The target is endoribonuclease YbeY from Saganbacteria.

Target sequence: MGMMKIFLNNKGQKNSQEEKIAGEEIKKEILKVLKTHKTEGELSITFGDGELLRKINKKYRKKNKTTDVLSFNLGDEKKIMGDIYISIPAAKKQAKEYNVSLKDELLRLAEHGTLHVLGYTHKEMGL

Starting nanobody, numbered sequentially along its chain: QVQLQESGGGLVQAGGSLRLSCAASGNIYIVIALGWYRQAPGKEREFVAAIFPLDTTLYADSVKGRFTISRDNAKNTVYLQMNSLKPEDTAVYYCASENGTYWGQGTQVTVSS

Here is the predicted structure of the unmutated complex.
Amino acid sequence: MGMMKIFLNNKGQKNSQEEKIAGEEIKKEILKVLKTHKTEGELSITFGDGELLRKINKKYRKKNKTTDVLSFNLGDEKKIMGDIYISIPAAKKQAKEYNVSLKDELLRLAEHGTLHVLGYTHKEMGL
Amino acid sequence: QVQLQESGGGLVQAGGSLRLSCAASGNIYIVIALGWYRQAPGKEREFVAAIFPLDTTLYADSVKGRFTISRDNAKNTVYLQMNSLKPEDTAVYYCASENGTYWGQGTQVTVSS
Repeated sequence: MGMMKIFLNNKGQKNSQEEKIAGEEIKKEILKVLKTHKTEGELSITFGDGELLRKINKKYRKKNKTTDVLSFNLGDEKKIMGDIYISIPAAKKQAKEYNVSLKDELLRLAEHGTLHVLGYTHKEMGL
Repeated sequence: QVQLQESGGGLVQAGGSLRLSCAASGNIYIVIALGWYRQAPGKEREFVAAIFPLDTTLYADSVKGRFTISRDNAKNTVYLQMNSLKPEDTAVYYCASENGTYWGQGTQVTVSS
């Protein structure tokens, strides 16, 4: 396994103890995904409110709608330099709709964003 | 269509500093993350630094603590401040958008011993 660094950030959200525990568990699970793909590099994951994602979409003249996850990669498939933004409010709504825990939905979104950084399409990700 | 134009390269002595600029023009509203890459003669191109939305930054280990990436949105320009330069930093430096969609032509940085 190559060198892999994952950084967790919270923006626009209070850090409850439950959310801090979920973040560390998500980091561990994302490392497993990256190990399976033999990926090196760095990945930043930011948990924020829907306003964060709306600001990004508005700033770049995308439609002003809140999404659940956005991801970017300035590395390559073997050595990623990625950035992922996850909406906590969208995750809470979706967790309720899917009858799963917030932790499980945040993990699903983080895995989705990670696969997107690795270059997978929505079809390959089952979306 | 976006055009990326690097500038600021040149010859500098080891230990010196340079600031590279990457000016974006055209339909810049479709570019939200930019990175710096470099390629030395006979070597593969390598990642140097990235700046993402809301100014999250990432750096290659070889340049951490010496290089700083920043953005001036009023000028649609991303900068790479390079301090404590070493001969191994000699390369053509390119800026590029995410997924390699748009690339600049490169600017030469040469660090003499």

Every structure and binding outcome described here is a computational prediction, not a measurement.

Problem: The binder receives threonine in place of Ala33, a CDR1 residue resting against target Leu74. Is this cause for worry or for hope?

Solution: Worry, as binding is predicted to worsen greatly. No reliable binding arrangement emerges. Threonine's polar, branched side chain may fit poorly beside the leucine. The starting design remains the parent, the best design so far.

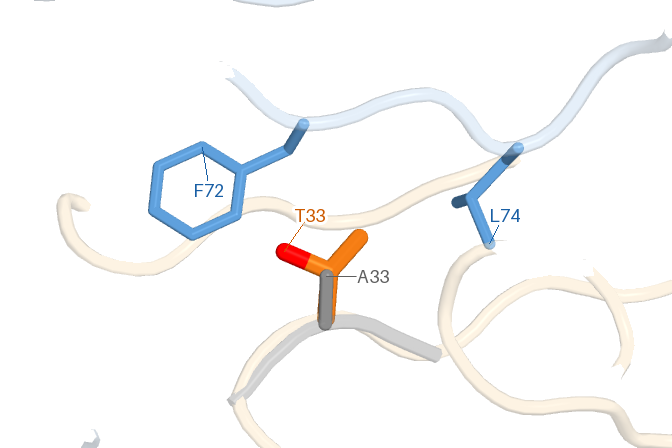
Threonine (orange) in place of Ala33 (gray), with target Phe72 and Leu74 in blue. Each close-up shows one of several predicted models, with close polar atoms joined by dashes; the text counts only contacts that most of the models share.

Problem: A mutant has valine in place of both Pro53 (CDR2) and Glu98 (CDR3). Pro53 contacts target Ile56, Phe72 and Tyr85, its backbone hydrogen-bonding to Tyr85; Glu98 grazes target Phe72, Asn73 and Leu74. Estimate whether this improves, impairs or maintains binding.

Solution: It likely impairs binding severely, so the parent stays. The mutant cannot be placed reliably. Losing proline's rigid ring may matter, but neither change is isolated.

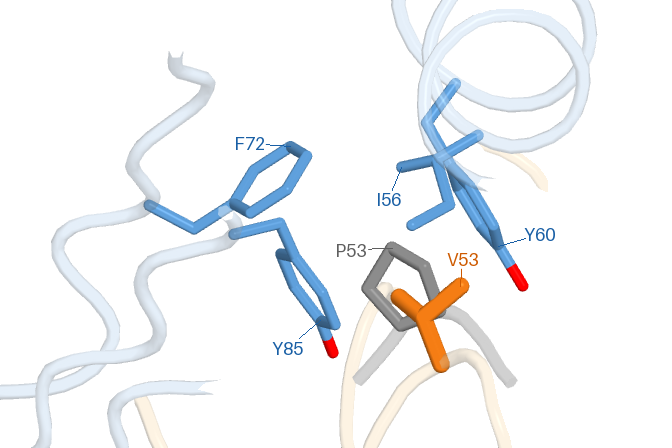
Valine in place of Pro53, with target Ile56, Phe72 and Tyr85.

Problem: Characterise binding with leucine in place of Tyr29 (CDR1), glutamate in place of Ile51 and histidine in place of Phe52 (both CDR2). On the target, Tyr29 meets Arg61, Ile51 brushes Leu74, and Phe52 covers Phe72, Leu74, Gly82 and Asp83.

Solution: Predicted binding is greatly impaired, and the changes are dropped. No dependable complex emerges. Added polarity near a hydrophobic patch is one possible cause.

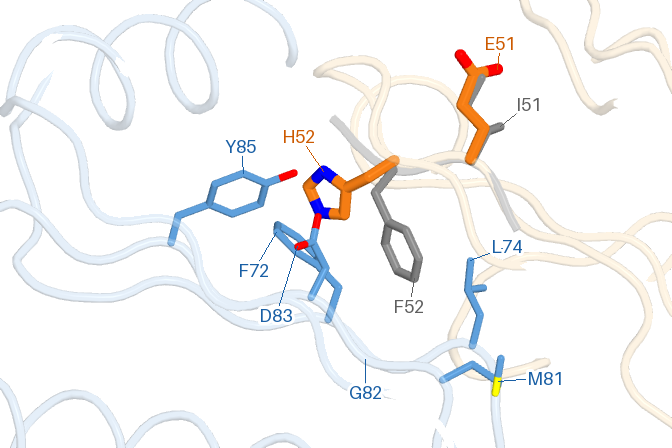
Histidine in place of Phe52 and glutamate in place of Ile51, overlaid on the parent's pose with target Phe72 and Leu74.

Problem: Rank serine in place of Tyr29, which lies against target Arg61, relative to the parent.

Solution: They look equivalent in prediction, and the parent stays. Serine only skims target Lys59 and Tyr60, suggesting that the aromatic ring is dispensable here.

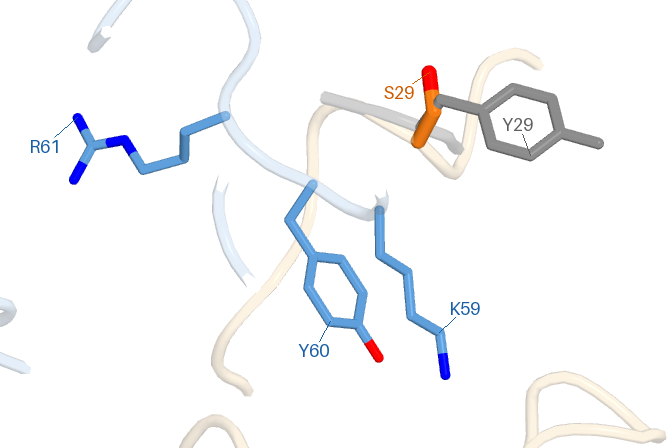
Serine in place of Tyr29, with target Lys59, Tyr60 and Arg61.

Problem: Does binding get worse or better with lysine in place of Leu58, a CDR2 residue touching target Glu42 and Met81?

Solution: Better, most likely, and this mutant becomes the parent. Lysine keeps both contacts, adding a salt bridge to target Glu42 and a hydrogen bond to target Ser44. Its hydrocarbon stem probably stands in for leucine while its charged tip suits these polar neighbours, outweighing binder Asp61's lost salt bridge to target Lys5.

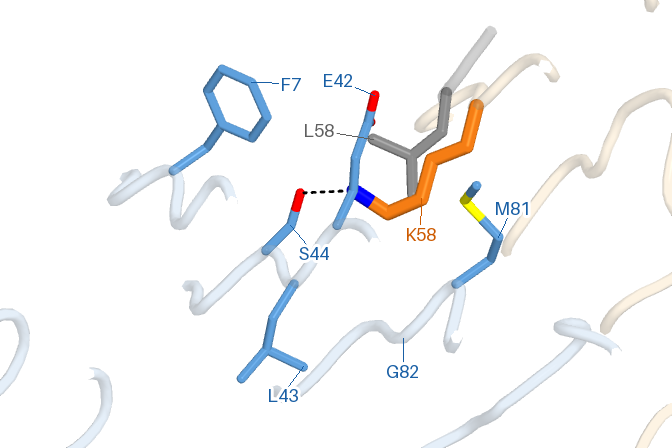
Lysine in place of Leu58, with target Glu42, Ser44 and Met81.

Problem: A mutant carries asparagine in place of Ile32 (CDR1), tyrosine in place of Ala33 and arginine in place of Lys58. On the target, Ile32 touches Tyr60, Lys62 and Phe72, Ala33 touches Leu74, and Lys58 engages Glu42, Ser44 and Met81. What happens to affinity?

Solution: Predicted affinity falls sharply, and the parent stays. No convincing placement is found. Tyrosine may crowd the leucine, though any of the changes could be responsible.

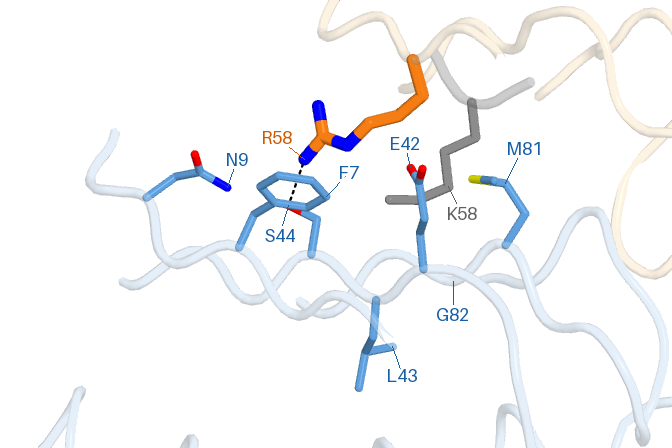
Arginine in place of Lys58, with target Glu42, Ser44 and Met81.

Problem: Consider aspartate in place of Pro53, which now sits against target Tyr60, Phe72 and Tyr85. Should one be concerned about binding, or not?

Solution: One should: binding is predicted to be far worse, so proline stays. The complex is too uncertain to interpret, but a charge probably suits these aromatic surroundings poorly, and the loop may lose rigidity.

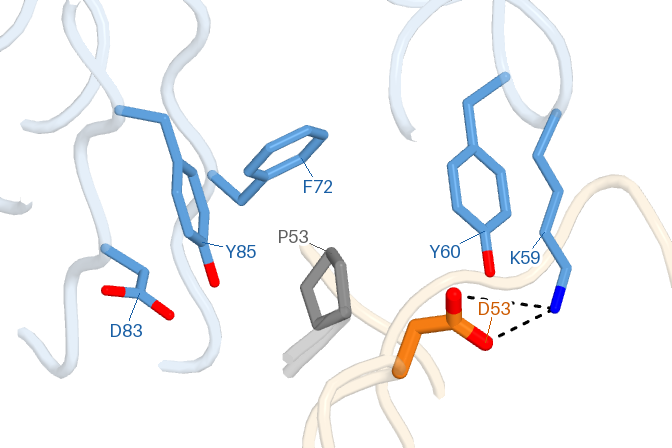
Aspartate in place of Pro53, with target Tyr60, Phe72 and Tyr85.

Problem: Estimate the effect of glycine in place of Ile30 (CDR1) and leucine in place of Gly100 (CDR3). The old residues just reach target Arg61 and Glu124, respectively.

Solution: Binding likely improves, and both changes enter the parent. Leu100 lies against target Leu74 and Asp76. Binder Tyr29 gains target Lys62 and binder Asn99 regains a backbone hydrogen bond with target Asn73, while binder Phe47 leaves Leu74. Added nonpolar contact or a freer CDR1 could explain the gain.

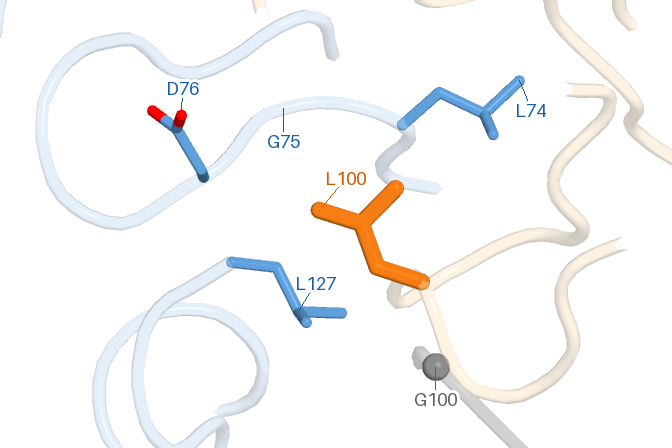
Leucine in place of Gly100, with target Leu74, Gly75 and Asp76.

Problem: Characterise binding with phenylalanine in place of Ile51 and tryptophan in place of Phe52. Ile51 grazes target Leu74; Phe52 contacts target Phe72, Leu74 and Asp83.

Solution: Modelled binding is severely impaired, and the parent stays. Trp52 reaches target Met81 and Gly82 but loses Phe72. Binder Pro53 loses its packing and hydrogen bond with target Tyr85, and binder Thr56 leaves target Asp83. The larger rings may displace CDR2.

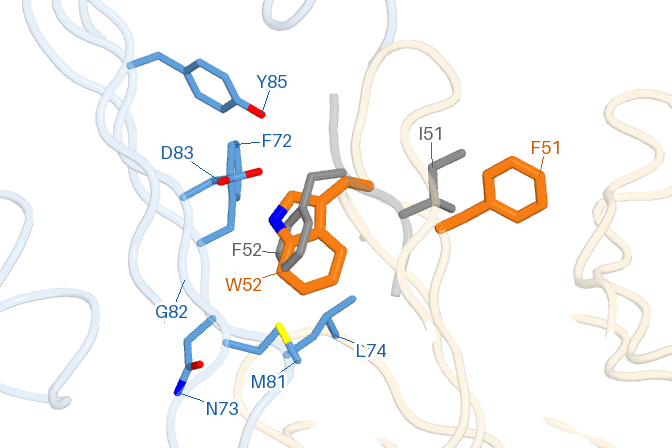
Tryptophan in place of Phe52 and phenylalanine in place of Ile51, with target Phe72, Leu74 and Tyr85.

Problem: A mutant has leucine in place of Gly35 (CDR1) and serine in place of Tyr59 (CDR2), which lightly touch target Leu74 and Glu42, respectively. Which binds more strongly, mutant or parent?

Solution: The parent, by a wide predicted margin, so it stays. The mutant yields no trustworthy contacts to explain this; either change might disturb the nanobody's own structure.

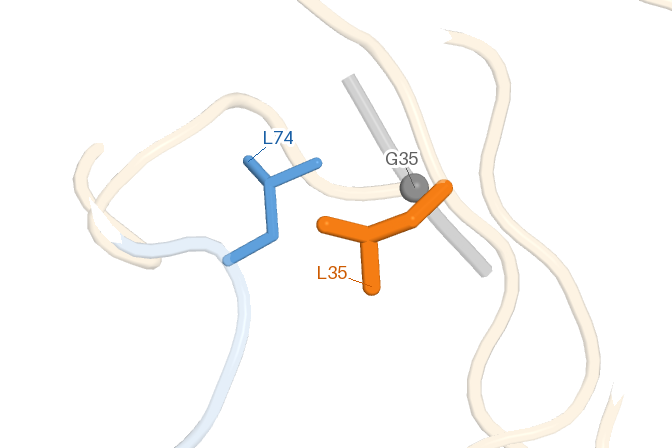
Leucine in place of Gly35, with target Leu74.

Problem: Is binding worse or better with serine in place of Gly35 and glutamate in place of Leu100? Gly35 brushes target Leu74, while Leu100 rests on target Leu74 and Asp76.

Solution: Much worse, most likely, and neither change is kept. The binder finds no reliable position. Glutamate may repel target Asp76, although serine could also contribute.

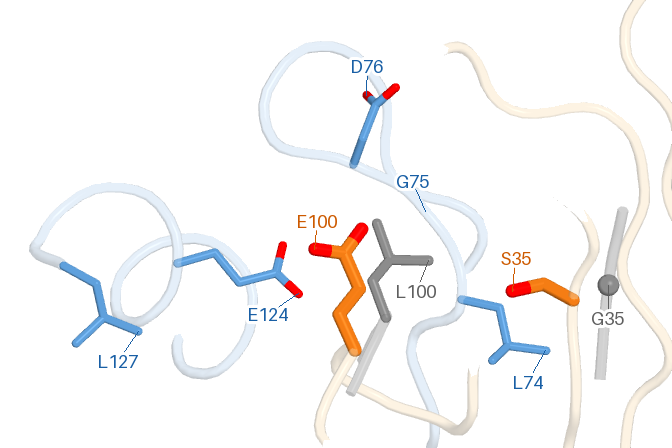
Glutamate in place of Leu100 and serine in place of Gly35, with target Leu74 and Asp76.

Problem: Say what lysine in place of Gly30, serine in place of Gly35 and aspartate in place of Asn99 (CDR3) do to affinity. Gly30 has no lasting contact, Gly35 grazes target Leu74, and Asn99 touches target Tyr120 and pairs backbones with target Asn73.

Solution: They greatly lower predicted affinity, and the parent stays. Asp99 keeps the backbone bond but loses Tyr120, and Lys30 finds no steady partner. Ser35 now presses on Leu74, which binder Leu100 releases. Every mutant replacing Gly35 fares badly, suggesting little room there, though none isolates that change.

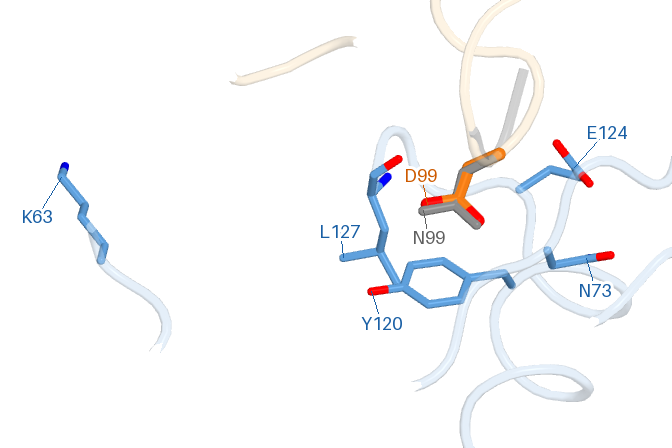
Aspartate in place of Asn99, with target Asn73 and Tyr120.

Problem: CDR3 receives aspartate in place of Glu98, glycine in place of Asn99 and lysine in place of Thr101. On the target, Glu98 skims Asn73 and Leu74, Asn99 engages Asn73 and Tyr120, and Thr101 skims Glu124. Is concern warranted, or not?

Solution: No, predicted binding is about the same, and the parent stays. Asp98 touches target Phe72 and hydrogen-bonds to Asn73's backbone, while Lys101 has no stable contact. Gly99 retains the backbone pairing, which apparently needs no side chain.

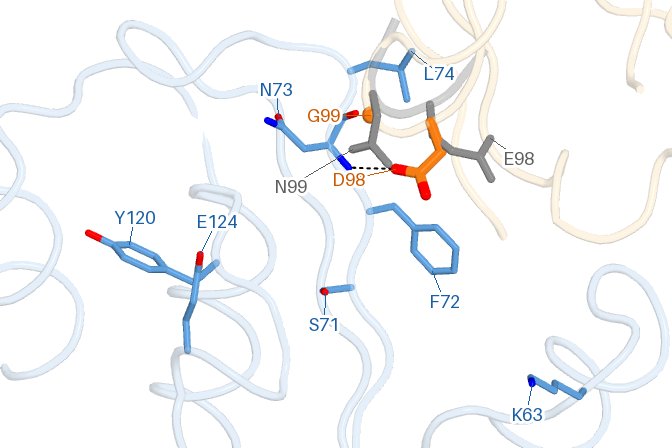
Aspartate in place of Glu98 and glycine in place of Asn99, with target Phe72 and Asn73.

Problem: Estimate the effect of glutamine in place of Gly30, asparagine in place of Thr56 (CDR2) and histidine in place of Lys58. Gly30 lacks a steady partner, Thr56 touches target Asp83, and Lys58 engages target Glu42, Ser44 and Met81.

Solution: Binding is likely maintained, and the parent stays. His58 keeps Met81 and trades the Glu42 salt bridge for a hydrogen bond. Asn56 hydrogen-bonds to Ser44 and Asp83, perhaps compensating. Gln30 remains unengaged.

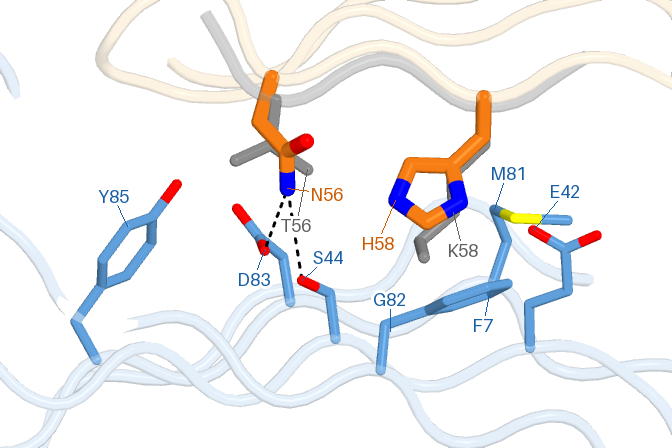
Histidine in place of Lys58 and asparagine in place of Thr56, with target Glu42, Ser44 and Asp83.

Problem: Characterise binding with isoleucine in place of Val31 (CDR1), proline in place of Ala33 and isoleucine in place of Ala96 (CDR3). Val31 makes no consistent contact; Ala33 rests on target Leu74, which Ala96 only grazes.

Solution: Predicted binding improves, and all three changes enter the parent. Pro33 spans target Tyr60, Phe72 and Leu74, Ile96 meets Leu74, and Ile31 stays unengaged. Binder Gly30 gains a backbone hydrogen bond with target Tyr60, although some packing elsewhere is lost. Better nonpolar fit is a plausible reason, but no single change can take credit.

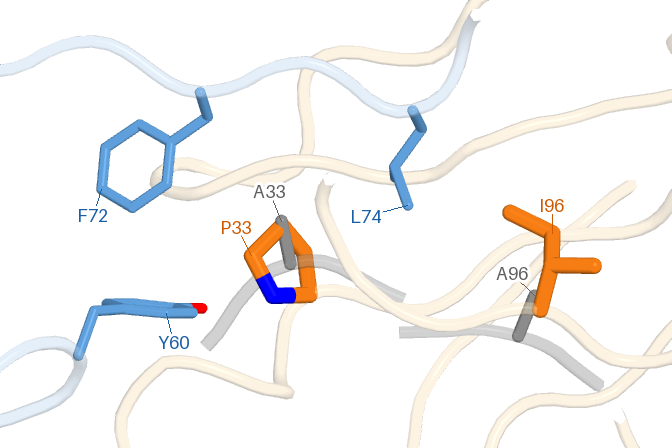
Proline in place of Ala33 and isoleucine in place of Ala96, with target Tyr60, Phe72 and Leu74.

Problem: Rank glutamate in place of Phe52 against the parent, where the ring contacts target Phe72, Leu74, Met81 and Asp83.

Solution: The parent is predicted to bind far more strongly and is retained. The mutant has no credible docked arrangement. Glutamate probably forfeits hydrophobic packing while bringing a like charge near Asp83.

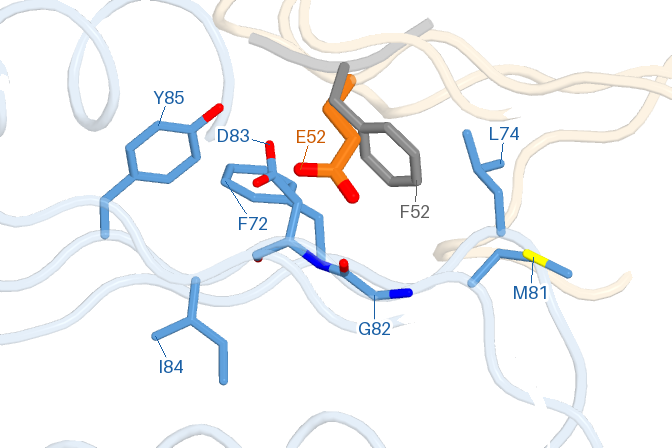
Glutamate in place of Phe52, overlaid on the parent's pose with target Phe72, Leu74, Met81 and Asp83.

Problem: Does binding get worse or better with aspartate in place of Pro33 and methionine in place of Leu54 (CDR2)? Pro33 touches target Tyr60, Phe72 and Leu74; Leu54 touches target Leu52 and Tyr85.

Solution: Far worse, most likely, so the parent stays. Asp33 loses Tyr60, and binder Gly30's bond to that residue disappears. Met54 keeps its neighbours and adds target Lys11 and a backbone hydrogen bond to Tyr85. Charge against the hydrophobic patch therefore seems the likelier cause, though it is not isolated.

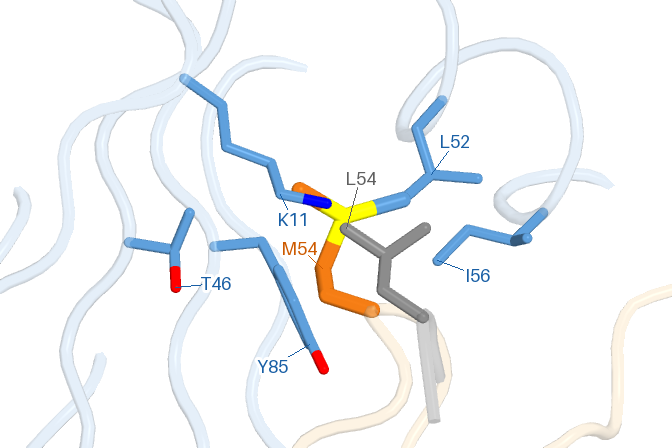
Methionine in place of Leu54, with target Lys11, Leu52 and Tyr85.

The best design overall, predicted to bind far better than the start, carries the new residues Gly30, Ile31, Pro33, Lys58, Ile96 and Leu100.

Final sequence: QVQLQESGGGLVQAGGSLRLSCAASGNIYGIIPLGWYRQAPGKEREFVAAIFPLDTTKYADSVKGRFTISRDNAKNTVYLQMNSLKPEDTAVYYCISENLTYWGQGTQVTVSS

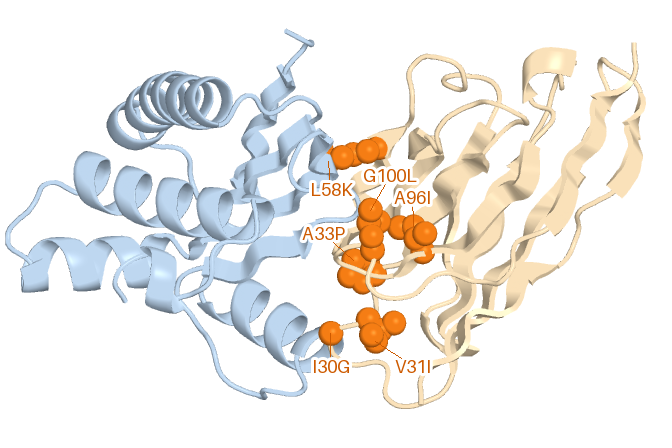
The final complex, with the target pale blue, the binder pale orange and side chains that differ from the start as orange spheres.

The predictions favor a binder that covers target Tyr60, Phe72, Leu74 and Tyr85 with closely fitting nonpolar side chains. Binder Phe52 and Pro53 appear central, along with alanine or proline at position 33. Aliphatic residues at binder positions 96 and 100 extend the contact around target Leu74, though each arrives alongside other changes.

At the polar edge, the predictions favor lysine at binder position 58, facing target Glu42 and Ser44; histidine does about as well in a mutant that also carries Asn56 and Gln30. Binder positions 30 and 99 bond through their backbones, and position 29 tolerates serine.

The predictions disfavor acidic residues at binder positions 52 and 53, and threonine at 33. Less certainly, since the changes come in groups, they also argue against aspartate or tyrosine at 33, larger side chains at 51 and 52, negative charge at 100, and replacing Gly35.